# Fitting a minibinder to a putative regulatory ligand-binding protein

A tryptophan is the only aromatic residue in this binding site, where it lies among isoleucines and leucines from a helix and neighboring strands. The target is a putative regulatory ligand-binding protein from Actinomycetota, related to the C-terminal domain of potassium channels.

Target sequence: MPFDLKQTRLPGVGVKYSFTTVGGSRVTVIQHNDGDREMYVHRRASDDDPAVVLDLRDDEARQLGALLGGAYERPRIVEELEMALGELSIEWVPVPPESPWIGRTLADCAFRARAGVTVIAILREPEPISGAQPDDVVEEGDTLVVVGKAGQVGDFRRLLVETPPPG

Starting binder, 84 residues: SPGREIHLSFDLKEYSWQIILIIVAAIAVVFFGKPPTKDIWDKLFDFVKNGKPGTKIITDDDGNEVEIEQIKLPDGRLDIIVRN

This is the structural model for those sequences.
Amino acid sequence: MPFDLKQTRLPGVGVKYSFTTVGGSRVTVIQHNDGDREMYVHRRASDDDPAVVLDLRDDEARQLGALLGGAYERPRIVEELEMALGELSIEWVPVPPESPWIGRTLADCAFRARAGVTVIAILREPEPISGAQPDDVVEEGDTLVVVGKAGQVGDFRRLLVETPPPG
Amino acid sequence: SPGREIHLSFDLKEYSWQIILIIVAAIAVVFFGKPPTKDIWDKLFDFVKNGKPGTKIITDDDGNEVEIEQIKLPDGRLDIIVRN
């Protein structure tokens, strides 16, 4: 389903954004000129009354946005590093539930050859951070810390839900 | 290509040693052009976790060297400088 974001300028106030989720809920965000946000969620788009009303300060809205987008786990200093390194990106990539890559060693996955992405660490609670080694096995619930070009990391996220090619 | 230098400054009130380790390891991957071996990972782990000011030279099996310097500042910041 295409994402249909509607944007309406509210003179003297700010900008209103709205869209309907696949599940039929309507999400409305009003960004005020001072950075404060109002957020409304109608459980069904046809409902007159919202089920959720949030008033967010600018910093709260930025934090919620990072959390919703999955970037909350990415330390801010990574942006400075990426600027210093040029076109490289460092990302925390959760292994999707039921990924067909689960159960394979990193050597067998060959993500660098397939997607140009290097796995540098595996985050696996409650275990301490583990440096990625070829004989490490990808497991459900893992988060892979990877280095690659920005486009390659996007490709890598898609790769993790695709059936691995034979050998 | 000519030697490269990366200089990052971490506020230790905001960054755990584990995050600093991941960042240093990422720089090492870029500079070595390959993932750290277990030996290199363990050296980075020890250097970052112990956190003492100083310089460590890490050498891979091909003889490539990466120099990592830690500088602790009085205001609770940690500067990390990585060179090859």

Every structure and binding outcome here is predicted by computation, and none is measured.

The binder's first strand and the loop after it meet the target helix spanning Arg76 to Leu85. Its first helix reaches across to the target's strands, the following loop passes target Arg112, and its second helix meets the target loop from Ile129 to Gln133. Each mutant is built on the running best, initially the starting binder, and compared with it.

## The loops flanking the first helix

Mutant 1 is Tyr15Phe/Gly33Ile. Binder Tyr15 rests against target Pro75 and Ile77 and hydrogen-bonds to the backbone of Arg76 and Ile77, while the backbone of binder Gly33 bonds to target Arg112. The pair likely makes a far looser binder than the running best. No reliable complex is predicted. Phenylalanine lacks tyrosine's hydroxyl, and branched isoleucine may strain a loop shaped around glycine, so either edit could be responsible.

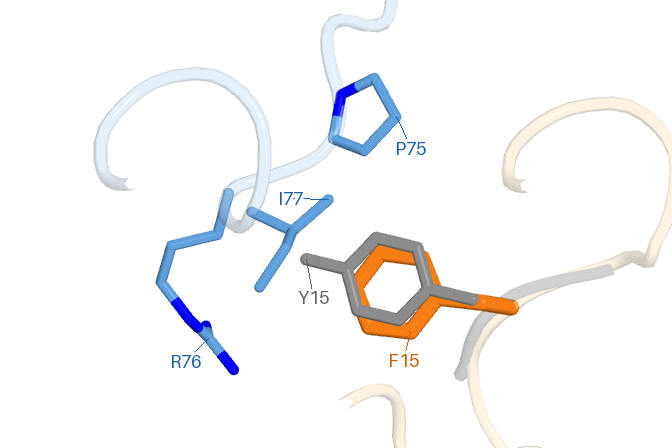
Tyr15Phe beside target Pro75, Arg76 and Ile77, with the old side chain gray, the new one orange and target residues blue. Here and below, any dashes link polar atoms that lie close in one sampled model; the text follows the consensus of the predictions, so the two can differ.

Mutant 2, Gly33Asn/Phe45Leu, changes the same glycine beside target Arg112 and a second-helix phenylalanine with no persistent target contact. With these edits introduced, predicted affinity rises. Binder Asn33 keeps the backbone hydrogen bond to Arg112 and adds one from its side chain. Binder Leu45 stays off the target, while Trp41 gains contact with target Ala121. The amide's bond to arginine plausibly explains the gain, although an indirect effect of Leu45 is possible. Both edits are carried forward.

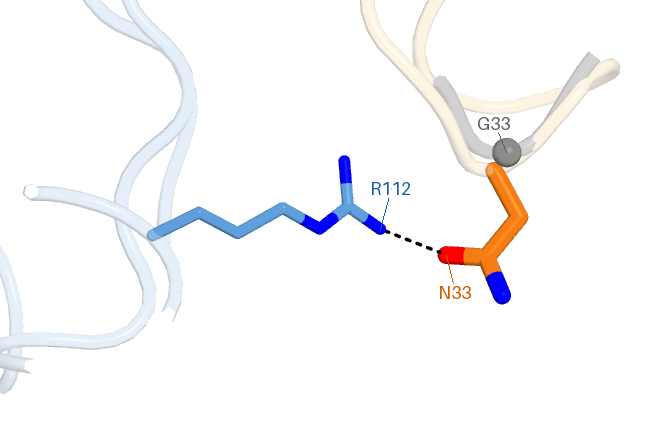
Gly33Asn beside target Arg112.

## The first helix and its neighbors

Mutant 3 is Ala26Leu/Asn33Pro. Binder Ala26, in the first helix, touches target Ile90, and Asn33 bonds to target Arg112. The predicted binding call is a large loss, with no dependable placement of the binder. Proline removes the side-chain amide and constrains the loop, while leucine may fit poorly in alanine's place.

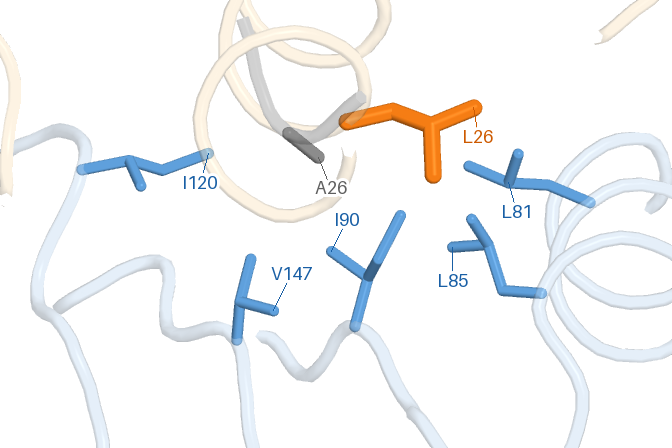
Ala26Leu, overlaid on the earlier pose, among target Leu81, Leu85, Ile90, Ile120 and Val147.

Mutant 4 is Leu8Gly/Ala26Val. Binder Leu8, on the first strand, lies against target Ile77, Glu80 and Leu81, and Ala26 meets target Ile90. This binder is expected to be much looser than the running best. Its position on the target is uncertain. Glycine removes a hydrophobic side chain and tends to destabilize strands, which could mask any effect of the valine.

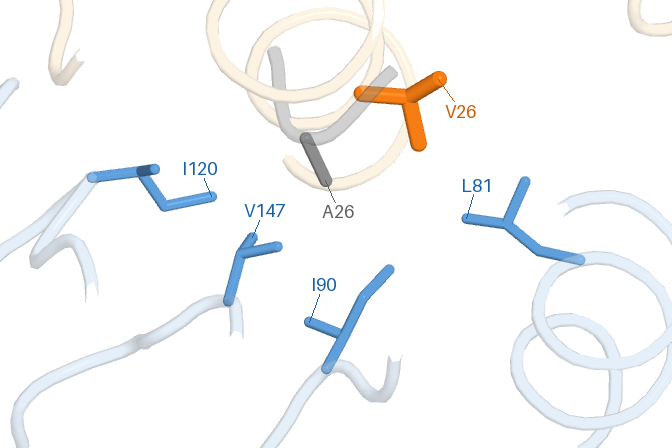
Ala26Val, overlaid on the earlier pose, near target Leu81, Ile90, Ile120 and Val147.

Mutant 5, Leu8Ala/Trp41Asp, replaces that leucine against the target helix along with binder Trp41, which covers target Ala121, Ile129, Ser130 and Gly131. Computed affinity falls steeply, and no convincing complex forms. Both edits remove nonpolar surface, probably weakening separate parts of the interface at once.

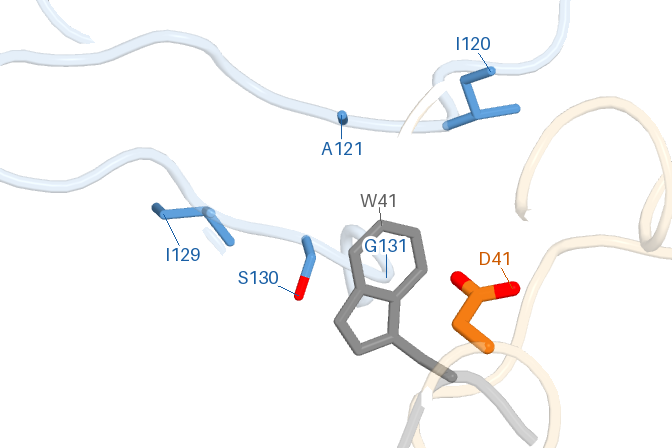
Trp41Asp near target Ile120, Ala121, Ile129, Ser130 and Gly131.

## The rim of the interface

Mutant 6 is Ile6Glu/Asn33Asp. Binder Ile6 sits against target Ala84 and Leu85, and Asn33 bonds to target Arg112. The modelled result is a large loss of binding, leaving no trustworthy contacts to inspect. Glutamate would bring charge to a nonpolar patch, and aspartate may contribute its own penalty.

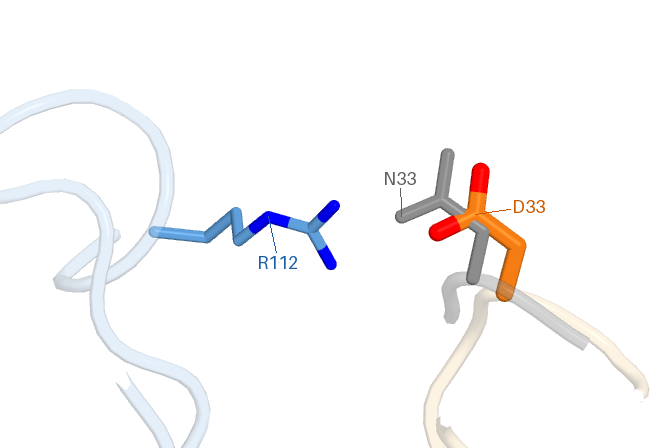
Asn33Asp beside target Arg112.

Mutant 7, Asn33Asp/Pro36Ala, pairs the same edit opposite target Arg112 with one at a binder proline that only grazes target Ala132 and Gln133. It likely binds far more loosely than the running best. The prediction settles on no clear arrangement. Aspartate might seem a natural partner for arginine, but it is costlier to strip of water than asparagine, and losing proline may slacken the loop.

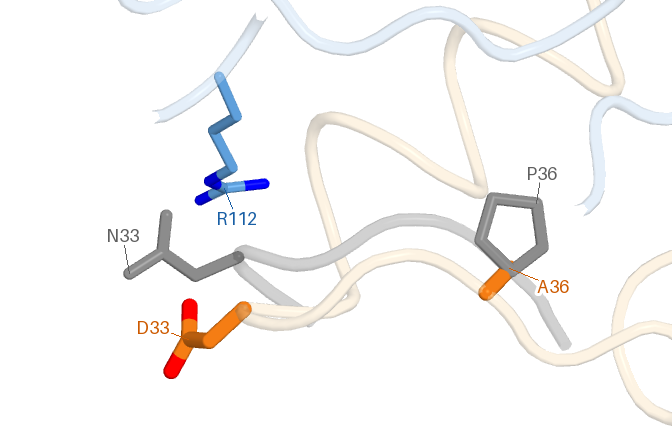
Asn33Asp/Pro36Ala, overlaid on the earlier pose, with target Arg112.

Mutant 8 is Ser9Gly/Tyr15Trp. Binder Ser9 brushes target Ile77, while Tyr15 contacts target Pro75 and Ile77 and bonds to the latter's backbone. With these edits, predicted affinity drops sharply. Gly9 still brushes Ile77, but Trp15 retains only Pro75. Binder Ile6 also loses target Ala84, and binder Ile19 loses Pro75. The larger ring apparently cannot reproduce tyrosine's fit and hydrogen bond, though a more flexible strand may share the blame.

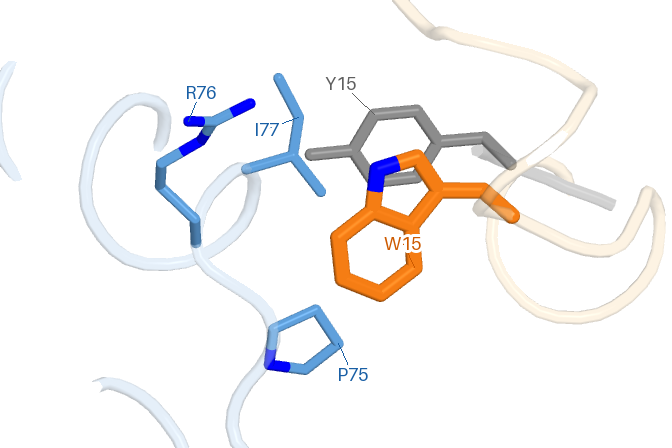
Tyr15Trp beside target Pro75, Arg76 and Ile77.

Mutant 9 is Gln18Ile/Asn33Asp. Binder Gln18 lightly touches target Ile129, and Asn33 engages target Arg112. The computed call is a heavy loss, without a credible bound structure. Because the glutamine makes so little contact, suspicion falls on aspartate, although it is not tested alone.

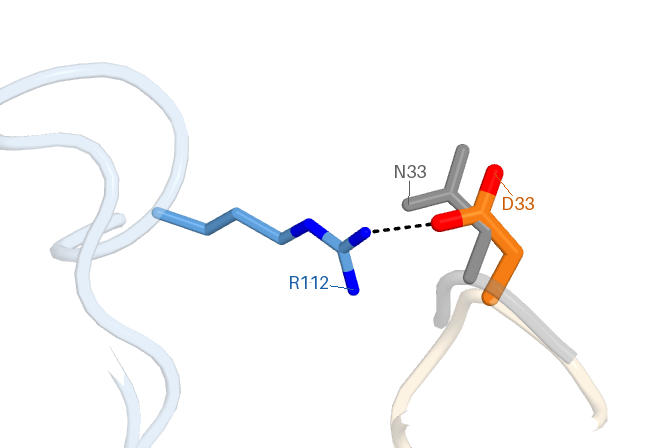
Asn33Asp opposite target Arg112.

## The hydrophobic center

Mutant 10 is Ile6Ala/Ile23Glu. Binder Ile6 contacts target Ala84 and Leu85, and Ile23 presses against target Ile77 and Leu81. The edits are predicted to loosen binding greatly. The binder shifts: Ala6 makes no lasting contact, and Glu23 lies against target Ile90. Binder Leu8 loses target Leu81, and Tyr15 loses both its packing and its hydrogen bond with target Ile77. Added charge and reduced bulk probably combine to disturb the fit along the target helix.

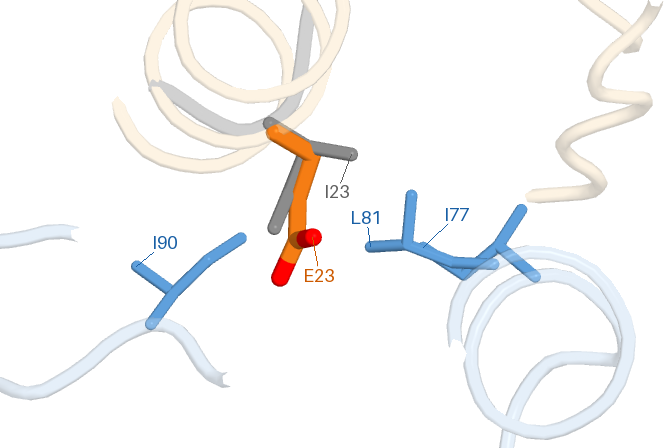
Ile23Glu near target Ile77, Leu81 and Ile90, with the old binder overlaid on the new pose.

Mutant 11 is Ala26Ile/Pro53Ser. Binder Ala26 touches target Ile90, whereas loop residue Pro53 has no regular target partner. With the pair introduced, modelled affinity rises. Ile26 reaches target Leu81 and Ile120 as well as Ile90, and Ser53 stays out of the interface. Binder Val29 gives up target Thr118, and Trp41 gives up target Ala121. Isoleucine probably fills nonpolar space between the target's helix and strands. The earlier leucine and valine may have had less suitable shapes or been undone by their companion edits. This mutant becomes the running best, with both edits retained.

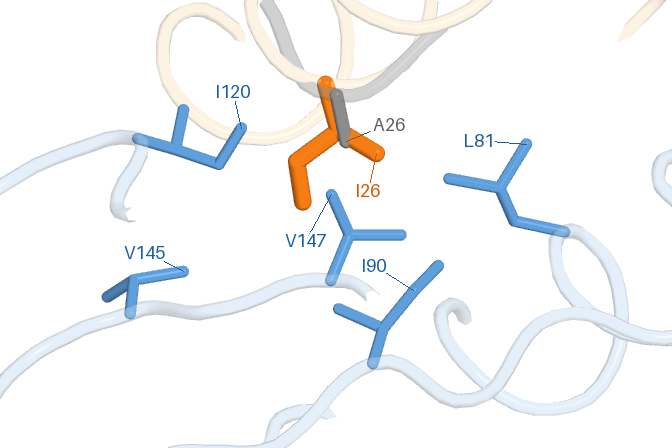
Ala26Ile among target Leu81, Ile90, Ile120, Val145 and Val147.

## The target's loops

Mutant 12 is Ser9Phe/Trp41Asn. Binder Ser9 skims target Ile77, and Trp41 lies across target Ile129, Ser130 and Gly131. The predicted call is a large loss, and the binder finds no well-defined position. A broad indole ring suits the exposed backbone of a serine-glycine loop, which asparagine probably cannot cover. The phenylalanine's part is unclear.

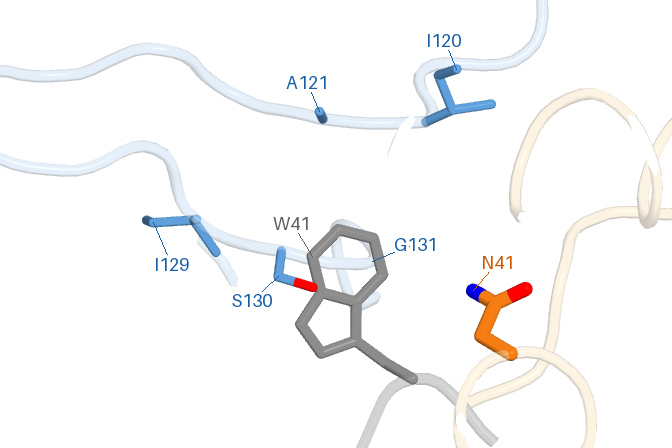
Trp41Asn near target Ile120, Ala121, Ile129, Ser130 and Gly131.

Mutant 13 is Leu8Met/Tyr15Leu. Both original binder residues touch target Ile77, and Tyr15 also bonds to its backbone and contacts target Pro75. The result is likely a much looser binder. No reliable pose emerges. Both replacements are hydrophobic, which suggests that this region also requires a particular shape or the tyrosine hydroxyl.

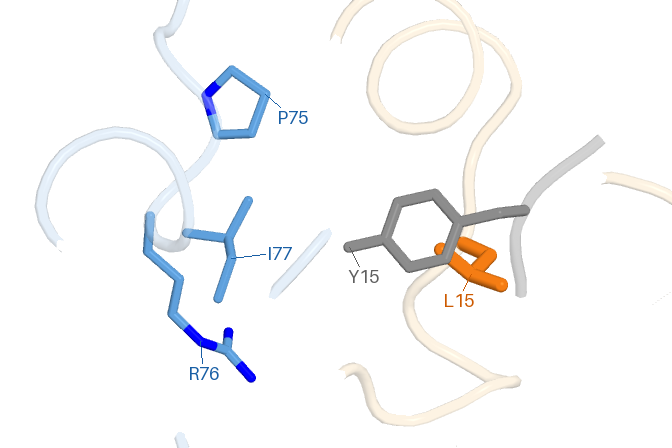
Tyr15Leu beside target Pro75, Arg76 and Ile77.

Mutant 14, Asn33Ser/Trp41Asn, changes the binder's partners for target Arg112 and for the target loop at Ile129 to Gly131. Expected affinity falls far below that of the running best, and the bound arrangement is unresolved. Serine may be too short to replace the amide's hydrogen bond, compounding the removal of the indole.

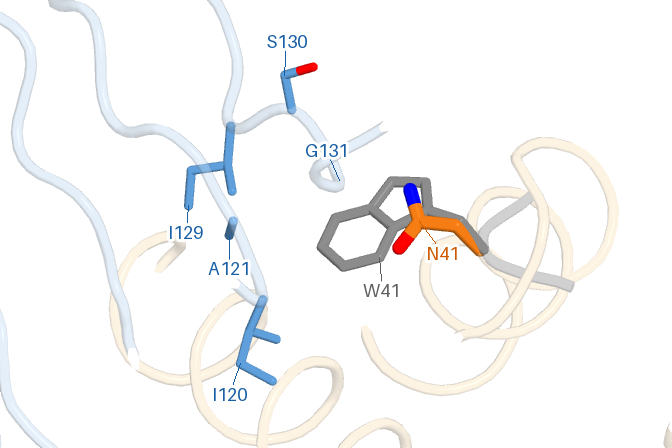
Trp41Asn, overlaid on the earlier pose, near target Ile120, Ala121 and Ile129 to Gly131.

Mutant 15 is Pro35Ser/Trp41Thr. Binder Pro35 rests on target Thr118, and Trp41 covers target Ile129 to Gly131. The computed call is a substantial loss. Ser35 only grazes target Arg112 and Thr118, and Thr41 has no stable contact. The backbones of binder Pro36 and Lys38 lose their hydrogen bonds to target Gln133, and binder Ile27 leaves target Leu81. Binder Gln18, Ile22 and Ala25 gain contacts with target Pro128, Val145 and Ile120, respectively, but these apparently cannot compensate for the loosened loop and second helix.

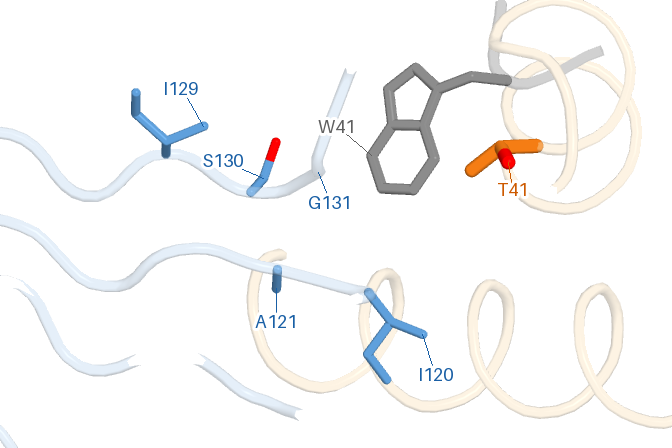
Trp41Thr near target Ile120, Ala121 and Ile129 to Gly131.

Mutant 16 is Gln18Glu/Asn33Asp. In the running best, binder Gln18 lies against target Ile129 and Asn33 bonds to target Arg112. Converting both amides to acids likely makes a far looser binder. The model offers no secure placement. Charge beside isoleucine may be costly, and aspartate again fails to deliver an evident benefit opposite arginine.

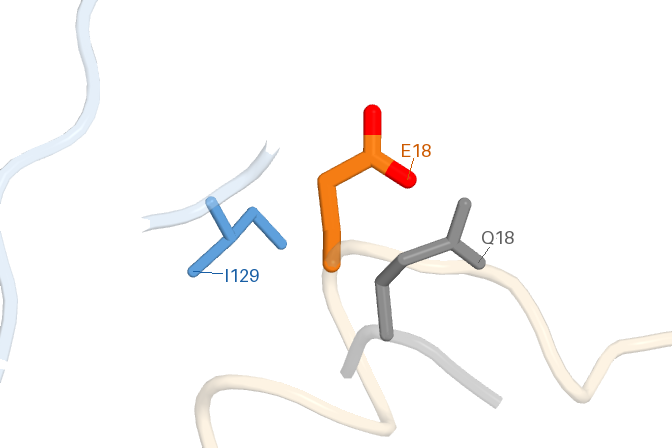
Gln18Glu, overlaid on the earlier pose, beside target Ile129.

## The whole interface

The best design overall is mutant 11, which carries Ala26Ile/Gly33Asn/Phe45Leu/Pro53Ser. It is predicted to bind far better than the starting binder, with a confidently modelled interface.

Final sequence: SPGREIHLSFDLKEYSWQIILIIVAIIAVVFFNKPPTKDIWDKLLDFVKNGKSGTKIITDDDGNEVEIEQIKLPDGRLDIIVRN

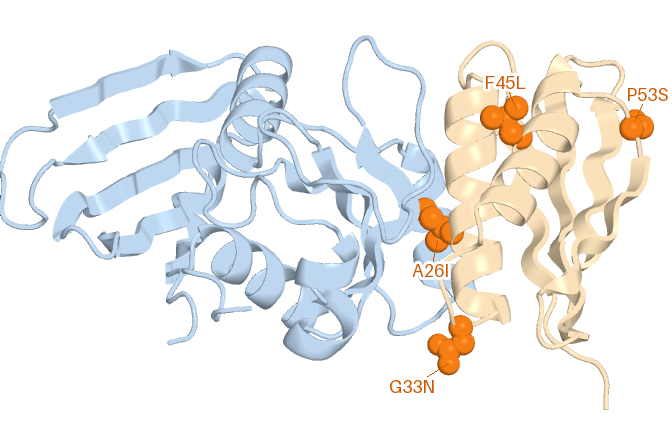
The final complex, with the target pale blue, the binder pale orange and side chains that differ from the start as orange spheres.

The predictions favor a continuous hydrophobic center. Binder Ile6, Leu8, Phe10, Ile23, Ile27 and Val30 line the target helix, and binder Ile22 meets the site's tryptophan, target Trp92. Isoleucine at binder position 26 bridges target Leu81, Ile90 and Ile120.

Around this center, the favored binder has tyrosine at 15 to bond to the backbone of target Ile77, asparagine at 33 for target Arg112, and tryptophan at 41 to cover target Ile129 to Gly131. It also keeps Glu14 in a salt bridge with target Arg76, and prolines at 35 and 36 beside target Thr118 and Gln133.

Because the edits come in pairs, individual preferences remain inferences. Taken together, the predictions argue against acids facing nonpolar patches, smaller side chains at binder positions 6, 8 and 41, replacing the tyrosine at 15, and choosing aspartate at 33 merely because an arginine lies opposite.